Target, an RsbT co-antagonist protein RsbRD N-terminal domain-containing protein from bacteria: MNIDAILSEKKDEITKRWIQVVLATYESPAFLGLQKDRFANPIGYTVTDGLGRLLTVLLSGDDLAAAANPLEEIIKIRAVQDFAPSMALSFVFDLKRVVREVLTRAKVDSAVLAGMADFDARVDALMLMAFDLYMASRERLFQVRINELKNGNYILTDKSHCPSAMLRKKLNESAEHHDNLHSST

Starting design, a 65-residue minibinder: MTEEEKKEKFEEFLRYVKGFTKRFKKELKKLIKNGGSEEEIEELFENYEQQMRILVLIFLIDIQE

Computed backbone of the complex, before any changes:
């Protein structure tokens, strides 16, 4: 059986393990994995659904442009989080390791593994796309921050509706809440 | 992006907020009913706040010209 047929056969196992690797970069991976509803689990759904769609494109003969939408959805989430750039993007290269772990467990012959060069090249091309999308997302985030500073508002255009004013109202009811409205961006 | 496209993005954002907040309320009630510790309750609140921050920031970068 050639490498392409084996990768297609193992696709579901590869997807599951890739999802596990990416969700493990979050503090509550089980919470993110438990719910399939995109509105009840927006972060977990986007990562889970998106990684499955990315692997489908990678294993097909299709142009990687077909991966752009699911890739951008995942990259936007990671770009606005408090990750170093390398940590935000490393999940793309993690796929190479995940695939090799699955194939090693399946005892795939080393002669068949030599056919991985084309798959690896497609993953490398996906990483370059991910870098471009990451940089675009970081630029947009920077513009959002510039606009906050120019307008004197946090996230809202009206000071009476800013998150910290609303949070202070709730704190009058609860006394010990911390206001953590900024992330490292 | 047109004003109509921004309005559609805002309405989608509100659906995410509503759906995730509804889940948070459900998970909190379940945790309290099952005798969840103060630490488990605080972790659930921290997770809610983190994901809400991500949703707000994604909305803002999506409407950024």
């Amino acid at each position: 059986m050639n490498i392409d047929a084996i990768l297609s056969e193992k696709k579901d196992e590869i997807t599951k393990r890739w999802i596990q690797v990416v969700l493990a970069t979050y503090e509550s991976p089980a919470f993110l994995g438990l719910q399939k509803d995109r509105f009840a689990n927006p972060i977990g759904y986007t990562v889970t659904d998106g990684l499955g769609r990315l692997l489908t494109v990678l294993l097909s003969g299709d142009d990687l442009a077909a991966a752009a939408n699911p890739l951008e959805e995942i990259i936007k989430i990671r770009a606005v989080q408090d990750f170093a750039p390398s940590m935000a993007l490393s999940f793309v290269f993690d796929l190479k390791r995940v695939v090799r772990e699955v194939l090693t467990r399946a005892k795939v012959d080393s002669a068949v593994l030599a056919g991985m060069a084309d798959f690896d090249a497609r993953v490398d091309a996906l990483m370059l796309m991910a870098f471009d999308l990451y940089m675009a997302s970081r630029e947009r985030l920077f513009q959002v921050r510039i606009n906050e500073l120019k307008n004197g508002n946090y996230i809202l255009t009206d000071k009476s509706h800013c998150p910290s004013a609303m949070l202070r109202k709730k704190l009058n009811e609860s006394a010990e809440h911390h206001d953590n409205l900024h992330s490292s961006t | 992006m047109t004003e109509e496209e921004k309005k559609e993005k805002f309405e989608e954002f509100l659906r995410y907020v509503k759906g995730f907040t509804k889940r948070f309320k459900k998970e909190l009630k379940k945790l309290i009913k099952n005798g969840g510790s103060e630490e488990e309750i605080e972790e659930l609140f921290e997770n809610y706040e983190q994901q809400m921050r991500i949703l707000v920031l994604i909305f803002l970068i999506d409407i950024q010209e």

The binder presents two helices. Helix 1 faces target F31 and the loop around target R38, F39 and A40. Helix 2 runs from target F31, P42 and I43, past K76, I77 and V80, to R140, L141 and V144. All structures and effects described here come from computational prediction, not measurement. Each candidate adds mutations to the template, the best design up to that point.

## Candidate 1

E43D with L57Y, both in helix 2, is computed to leave binding essentially unaltered. Binder Y57 keeps the leucine's contact with target V80, reaches L141, V144, R145 and L156, and hydrogen-bonds to R145. Binder D43 loses a marginal contact, and binder I61 leaves target K76. The extra contacts bring no net benefit, and the template stands.

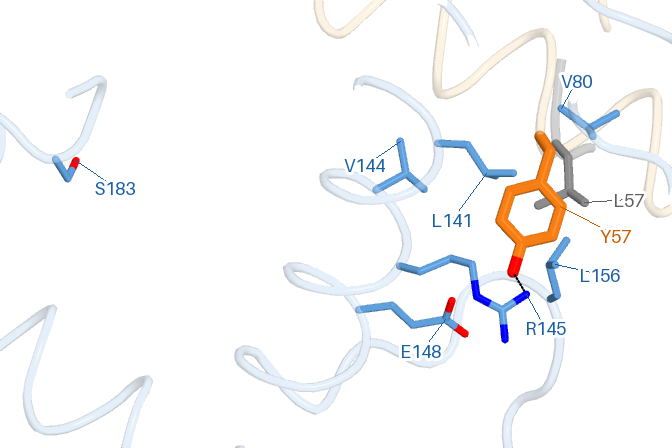
L57Y beside target V80, L141, V144 and R145, with the old side chain gray, the new one orange and target residues blue. Throughout, dashed lines are the polar contacts of just the one model drawn; a bond that most other predictions lack is treated as absent in the text.

## Candidate 2

Predicted affinity after F20H and E27S, both in helix 1, is about unchanged. Binder H20 hydrogen-bonds to the backbone of target F39 and still lies against P42, but both mutated positions lose target F31. As the binder shifts, its R23 also leaves F31 and forms a salt bridge with target D37, which may compensate. Neither mutation is kept.

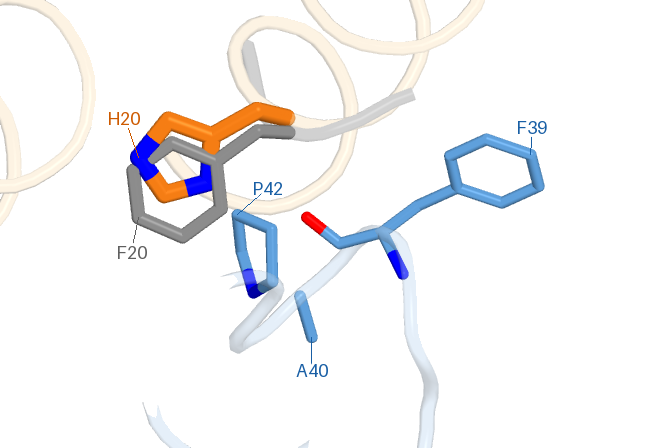
F20H near target F39, A40 and P42, with the old binder laid onto the new pose.

## Candidate 3

The L60Y and I61E variant should bind far less tightly than the template. In the template, binder L60 rests on target V144, and binder I61 on K76, R140 and L141. The variant has no reliable predicted placement. Putting a charge where isoleucine makes nonpolar contacts is a plausible cause, though the bulkier tyrosine may contribute. The pair is discarded.

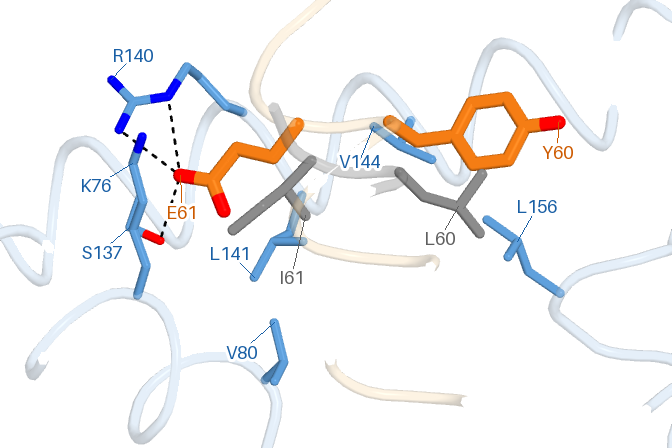
L60Y and I61E with target K76, R140, L141 and V144.

## Candidate 4

With R23F in helix 1, predicted binding improves. The arginine hydrogen-bonded to target N41 and the backbones of F31 and A40, whereas the phenylalanine simply sits against Q35 and A40. The binder repositions, and its Q51 gains hydrogen bonds to target N41 and the I43 backbone. A ring may suit this patch because it is cheaper to shield from water than a charge. R23F enters the template.

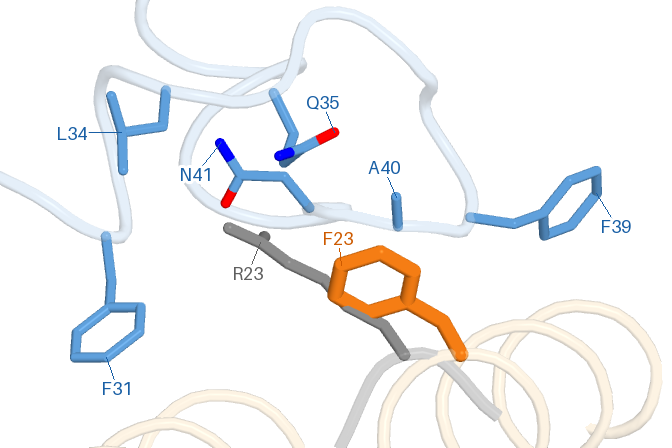
R23F among target F31, Q35, A40 and N41.

## Candidate 5

For F20H with E46K, the computed result is tighter binding. Binder H20 keeps target P42, hydrogen-bonds to the A40 backbone and pairs backbone to backbone with F39 in a shifted pose. In helix 2, binder E46 lay near the like-charged target E27, while K46 only grazes E27 and S28. Relief of repulsion could explain the gain, especially as F20H brought none in candidate 2, but neither mutation is isolated. Both carry forward.

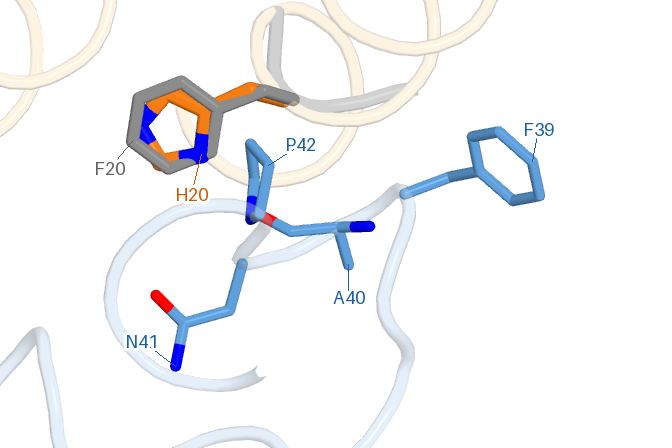
F20H near target F39, A40, N41 and P42, with the old binder laid onto the new pose.

## Candidate 6

Affinity after F23L is predicted to fall. The leucine retains target Q35 and A40 but loses L34, and binder Q51 gives up its hydrogen bonds to target N41 and I43. Hydrophobicity alone seems insufficient here, and the ring's greater reach may matter. The template keeps F23.

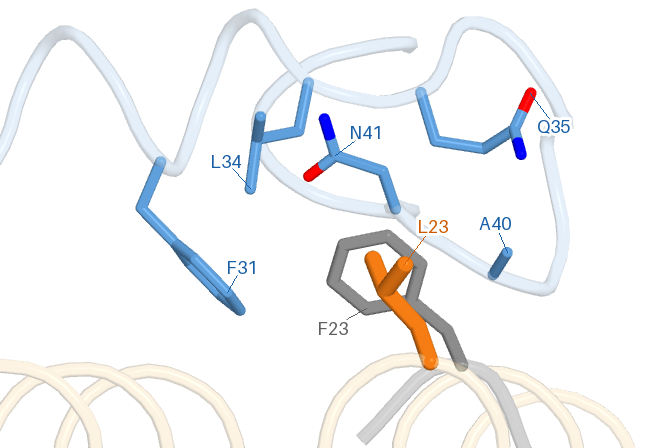
F23L among target F31, L34, Q35 and A40.

## Candidate 7

The F23M and E65A variant is expected to bind less tightly than the template. Binder M23 contacts target F39 and A40 but loses L34 and Q35. The terminal A65 newly touches target R140, while the shifted pose brings binder K9 near the like-charged target K76. The result fits a preference for the ring at 23, although E65A may share responsibility. Neither is adopted.

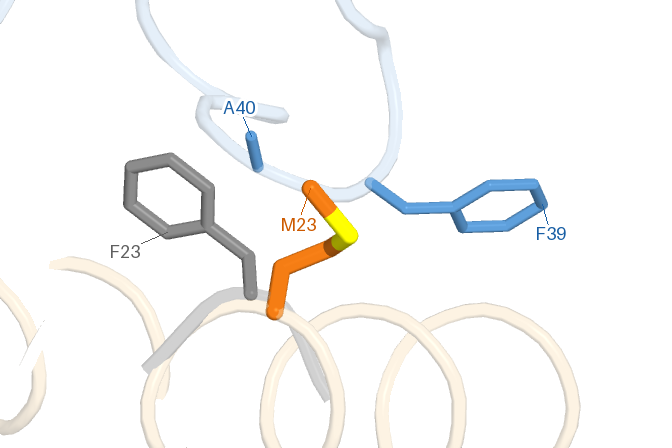
F23M beside target F39 and A40, with the old binder laid onto the new pose.

## Candidate 8

With E65D, modelled binding holds roughly steady. Neither acid makes a lasting target contact from the binder's C-terminus, so shortening the side chain probably matters little. The template is unchanged.

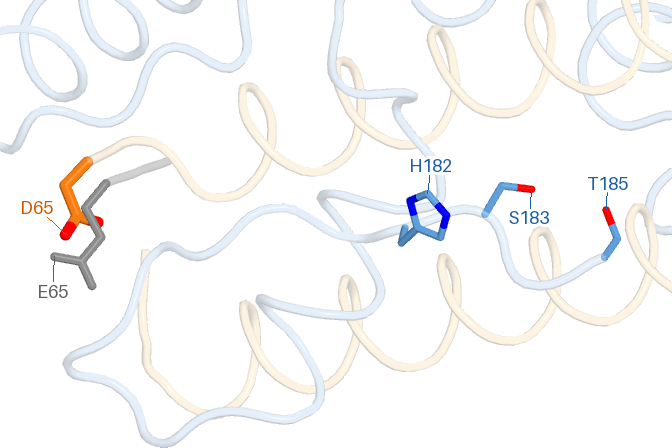
E65D with target H182, S183 and T185.

## Candidate 9

Q50K with I63Q, both in helix 2, gives weaker computed binding. Binder K50 replaces a hydrogen bond to the backbone of target E27 with a salt bridge to its side chain, and position 63 makes no stable contact in either form. The binder moves, and its Q51 loses target L32. An exposed salt bridge may be worth too little to offset this, and the pair is dropped.

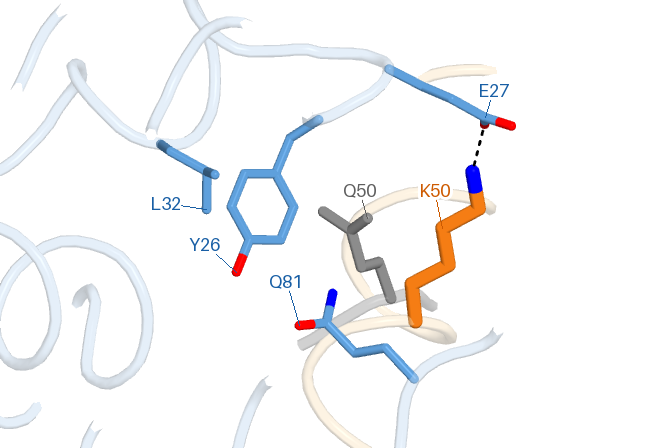
Q50K near target Y26, E27, L32 and Q81.

## Candidate 10

Predicted affinity after H20L and Q51S is greatly reduced. Binder L20 keeps the backbone pairing with target F39 but loses the A40 hydrogen bond and the P42 contact. Binder Q51 lay against target L32 and I43 and hydrogen-bonded to N41 and the I43 backbone, whereas the short serine scarcely reaches I43. Losing this central anchor is a likely cause. Neither mutation is retained.

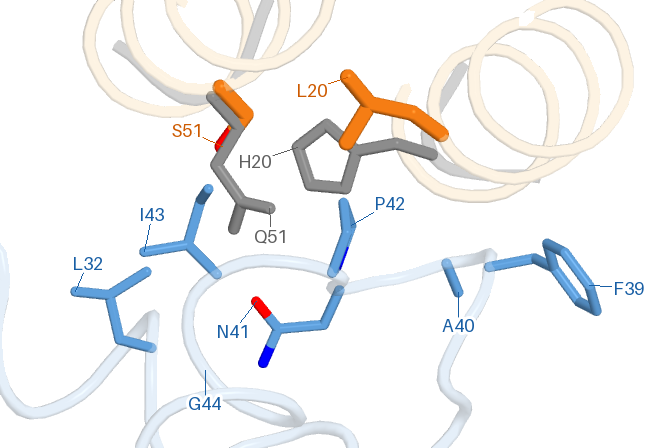
H20L and Q51S around target L32, F39, A40, N41, P42 and I43.

## Candidate 11

The N47Y and Q51T variant should bind about as well as the template. Binder T51 loses the glutamine's hydrogen bonds but sits against target P42 and I43. One helical turn away, binder Y47 keeps target F31 and takes over both the L32 contact and a hydrogen bond to N41. The tyrosine thus appears to cover part of the glutamine's role. The template stays.

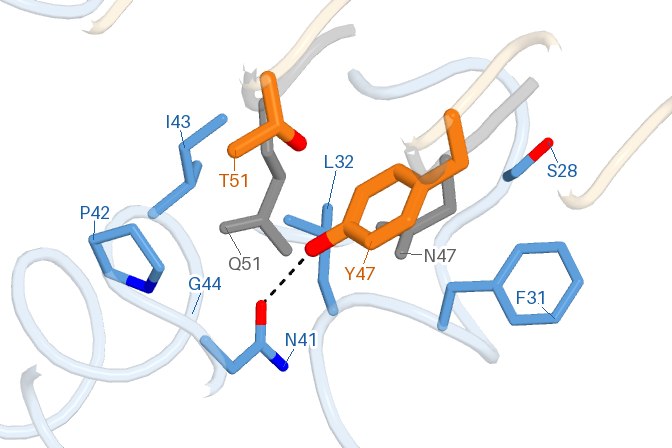
N47Y and Q51T around target F31, L32, N41, P42 and I43.

## Candidate 12

With F13L and L60I, predicted binding weakens. Position 13 in helix 1 has no persistent target contact, and binder I60 meets target V144 just as leucine does. Binder Q64 loses its hydrogen bond to target N147, but the contacts otherwise explain little. Both mutations are set aside.

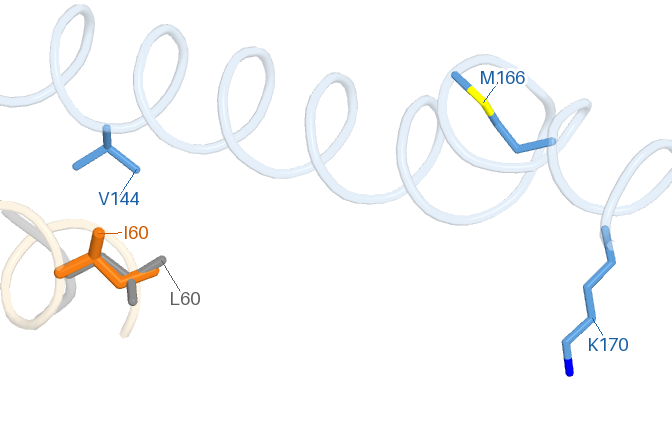
L60I with target V144, M166 and K170.

## Candidate 13

For H20L with Q64V, the computed outcome is tighter binding. Binder L20 again keeps only the backbone pairing with target F39. In the C-terminal loop, binder V64 gives up the hydrogen bond to target N147 but still contacts R140, Q143 and V144. The backbones of binder V64 and D62 gain hydrogen bonds to target R140, and binder F23 reaches target K36.

A better-seated tail may account for the gain, though Q64V is not tested alone. The tolerance of L20 here also points to Q51S as the main liability in candidate 10. Both mutations join the template.

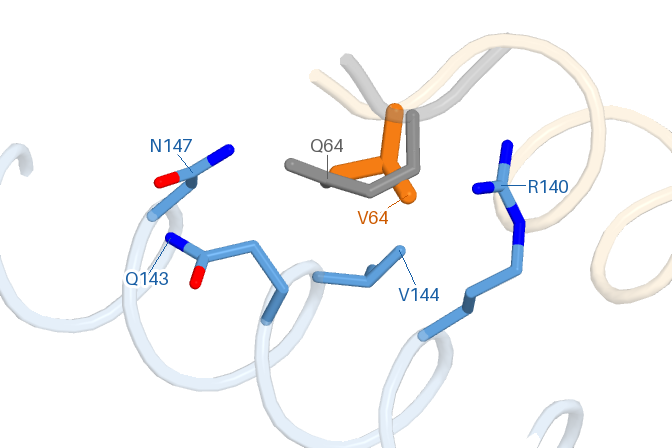
Q64V beside target R140, Q143, V144 and N147.

## Candidate 14

Affinity after L60K is predicted to decline. The lysine still touches target V144 and adds a salt bridge to E148, while binder F23 loses target L34 and K36. Leucine probably covers the nonpolar valine better than a flexible, charged side chain does. L60 remains.

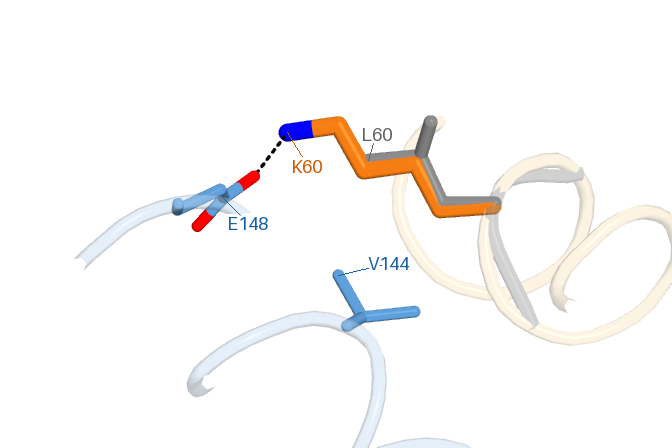
L60K with target V144 and E148.

## Candidate 15

The N47G and Q50E variant should bind less tightly than the template. Glycine removes most of the contact with target F31 and tends to destabilize helices. Binder E50 contacts target Y26 and E27 and hydrogen-bonds to the E27 backbone, but brings two negative charges together. The pose shifts, and either mutation could be responsible. Neither is kept.

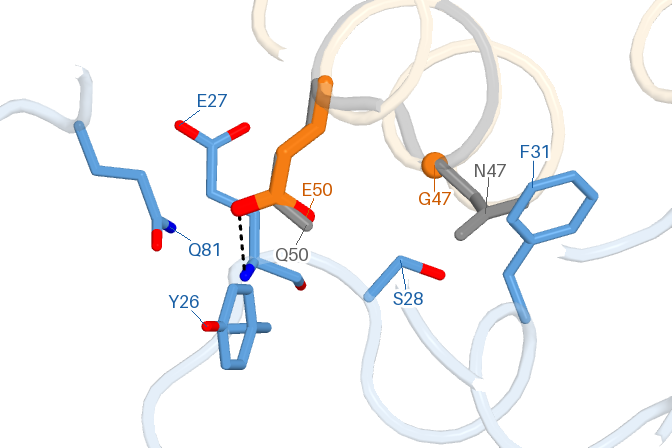
N47G and Q50E near target Y26, E27, S28 and F31, with the old binder laid onto the new pose.

## Candidate 16

With Y16E in helix 1, predicted binding weakens sharply. The tyrosine lies against target R38, F39 and P42, and the glutamate keeps only the last two. A new salt bridge from binder E12 to target R38 does not make up the loss. This largely nonpolar surface apparently needs a broad ring more than a charge, and Y16 stays.

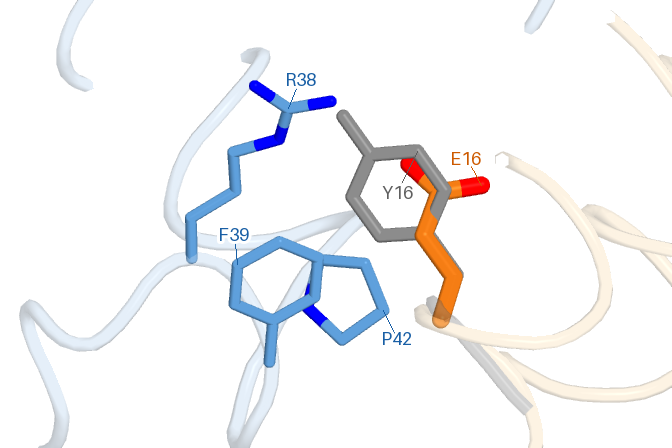
Y16E beside target R38, F39 and P42, with the old binder laid onto the new pose.

## Final design and target preferences

The best design is candidate 13: MTEEEKKEKFEEFLRYVKGLTKFFKKELKKLIKNGGSEEEIEELFKNYEQQMRILVLIFLIDIVE

Relative to the start it carries F20L, R23F, E46K and Q64V. Its interface is modelled with confidence, and it is predicted to bind far more tightly.

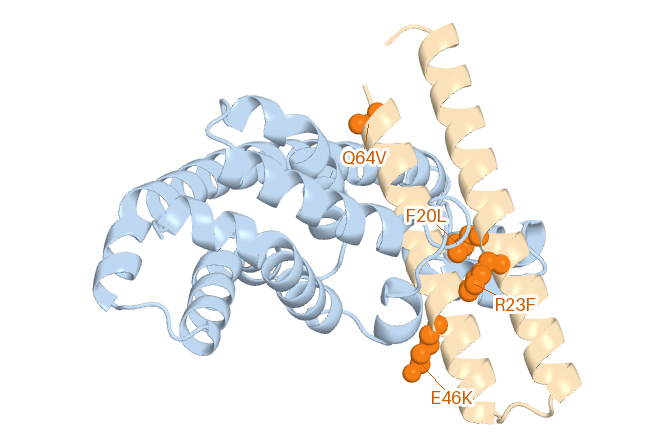
The final complex, with the target pale blue, the binder pale orange and side chains that differ from the start as orange spheres.

On helix 1, the predictions favor aromatic rings at binder positions 16 and 23, the clearest single-mutation findings. Y16 covers target R38, F39 and P42, and F23 covers target F31, L34, K36 and A40. Position 20 pairs with target F39 through its backbone and tolerates phenylalanine, histidine or leucine.

On helix 2, they favor a side chain that reaches target L32 and N41, supplied by binder Q51 or apparently by Y47 alongside T51. Nonpolar binder residues I54, L57, I58, L60 and I61 cover the surface from target I43 through I77 and V80 to L141 and V144, and binder D62 pairs with target K76. Lysine at 46 and valine at 64 each belong to a favorable pair.

The predictions argue against charge at binder positions 16 and 60 and, less certainly, against acids at 46, 50 and 61 or very small residues at 47 and 51. Added salt bridges do not reliably help, and the favored designs preserve nonpolar coverage together with hydrogen bonds around target N41 and R140.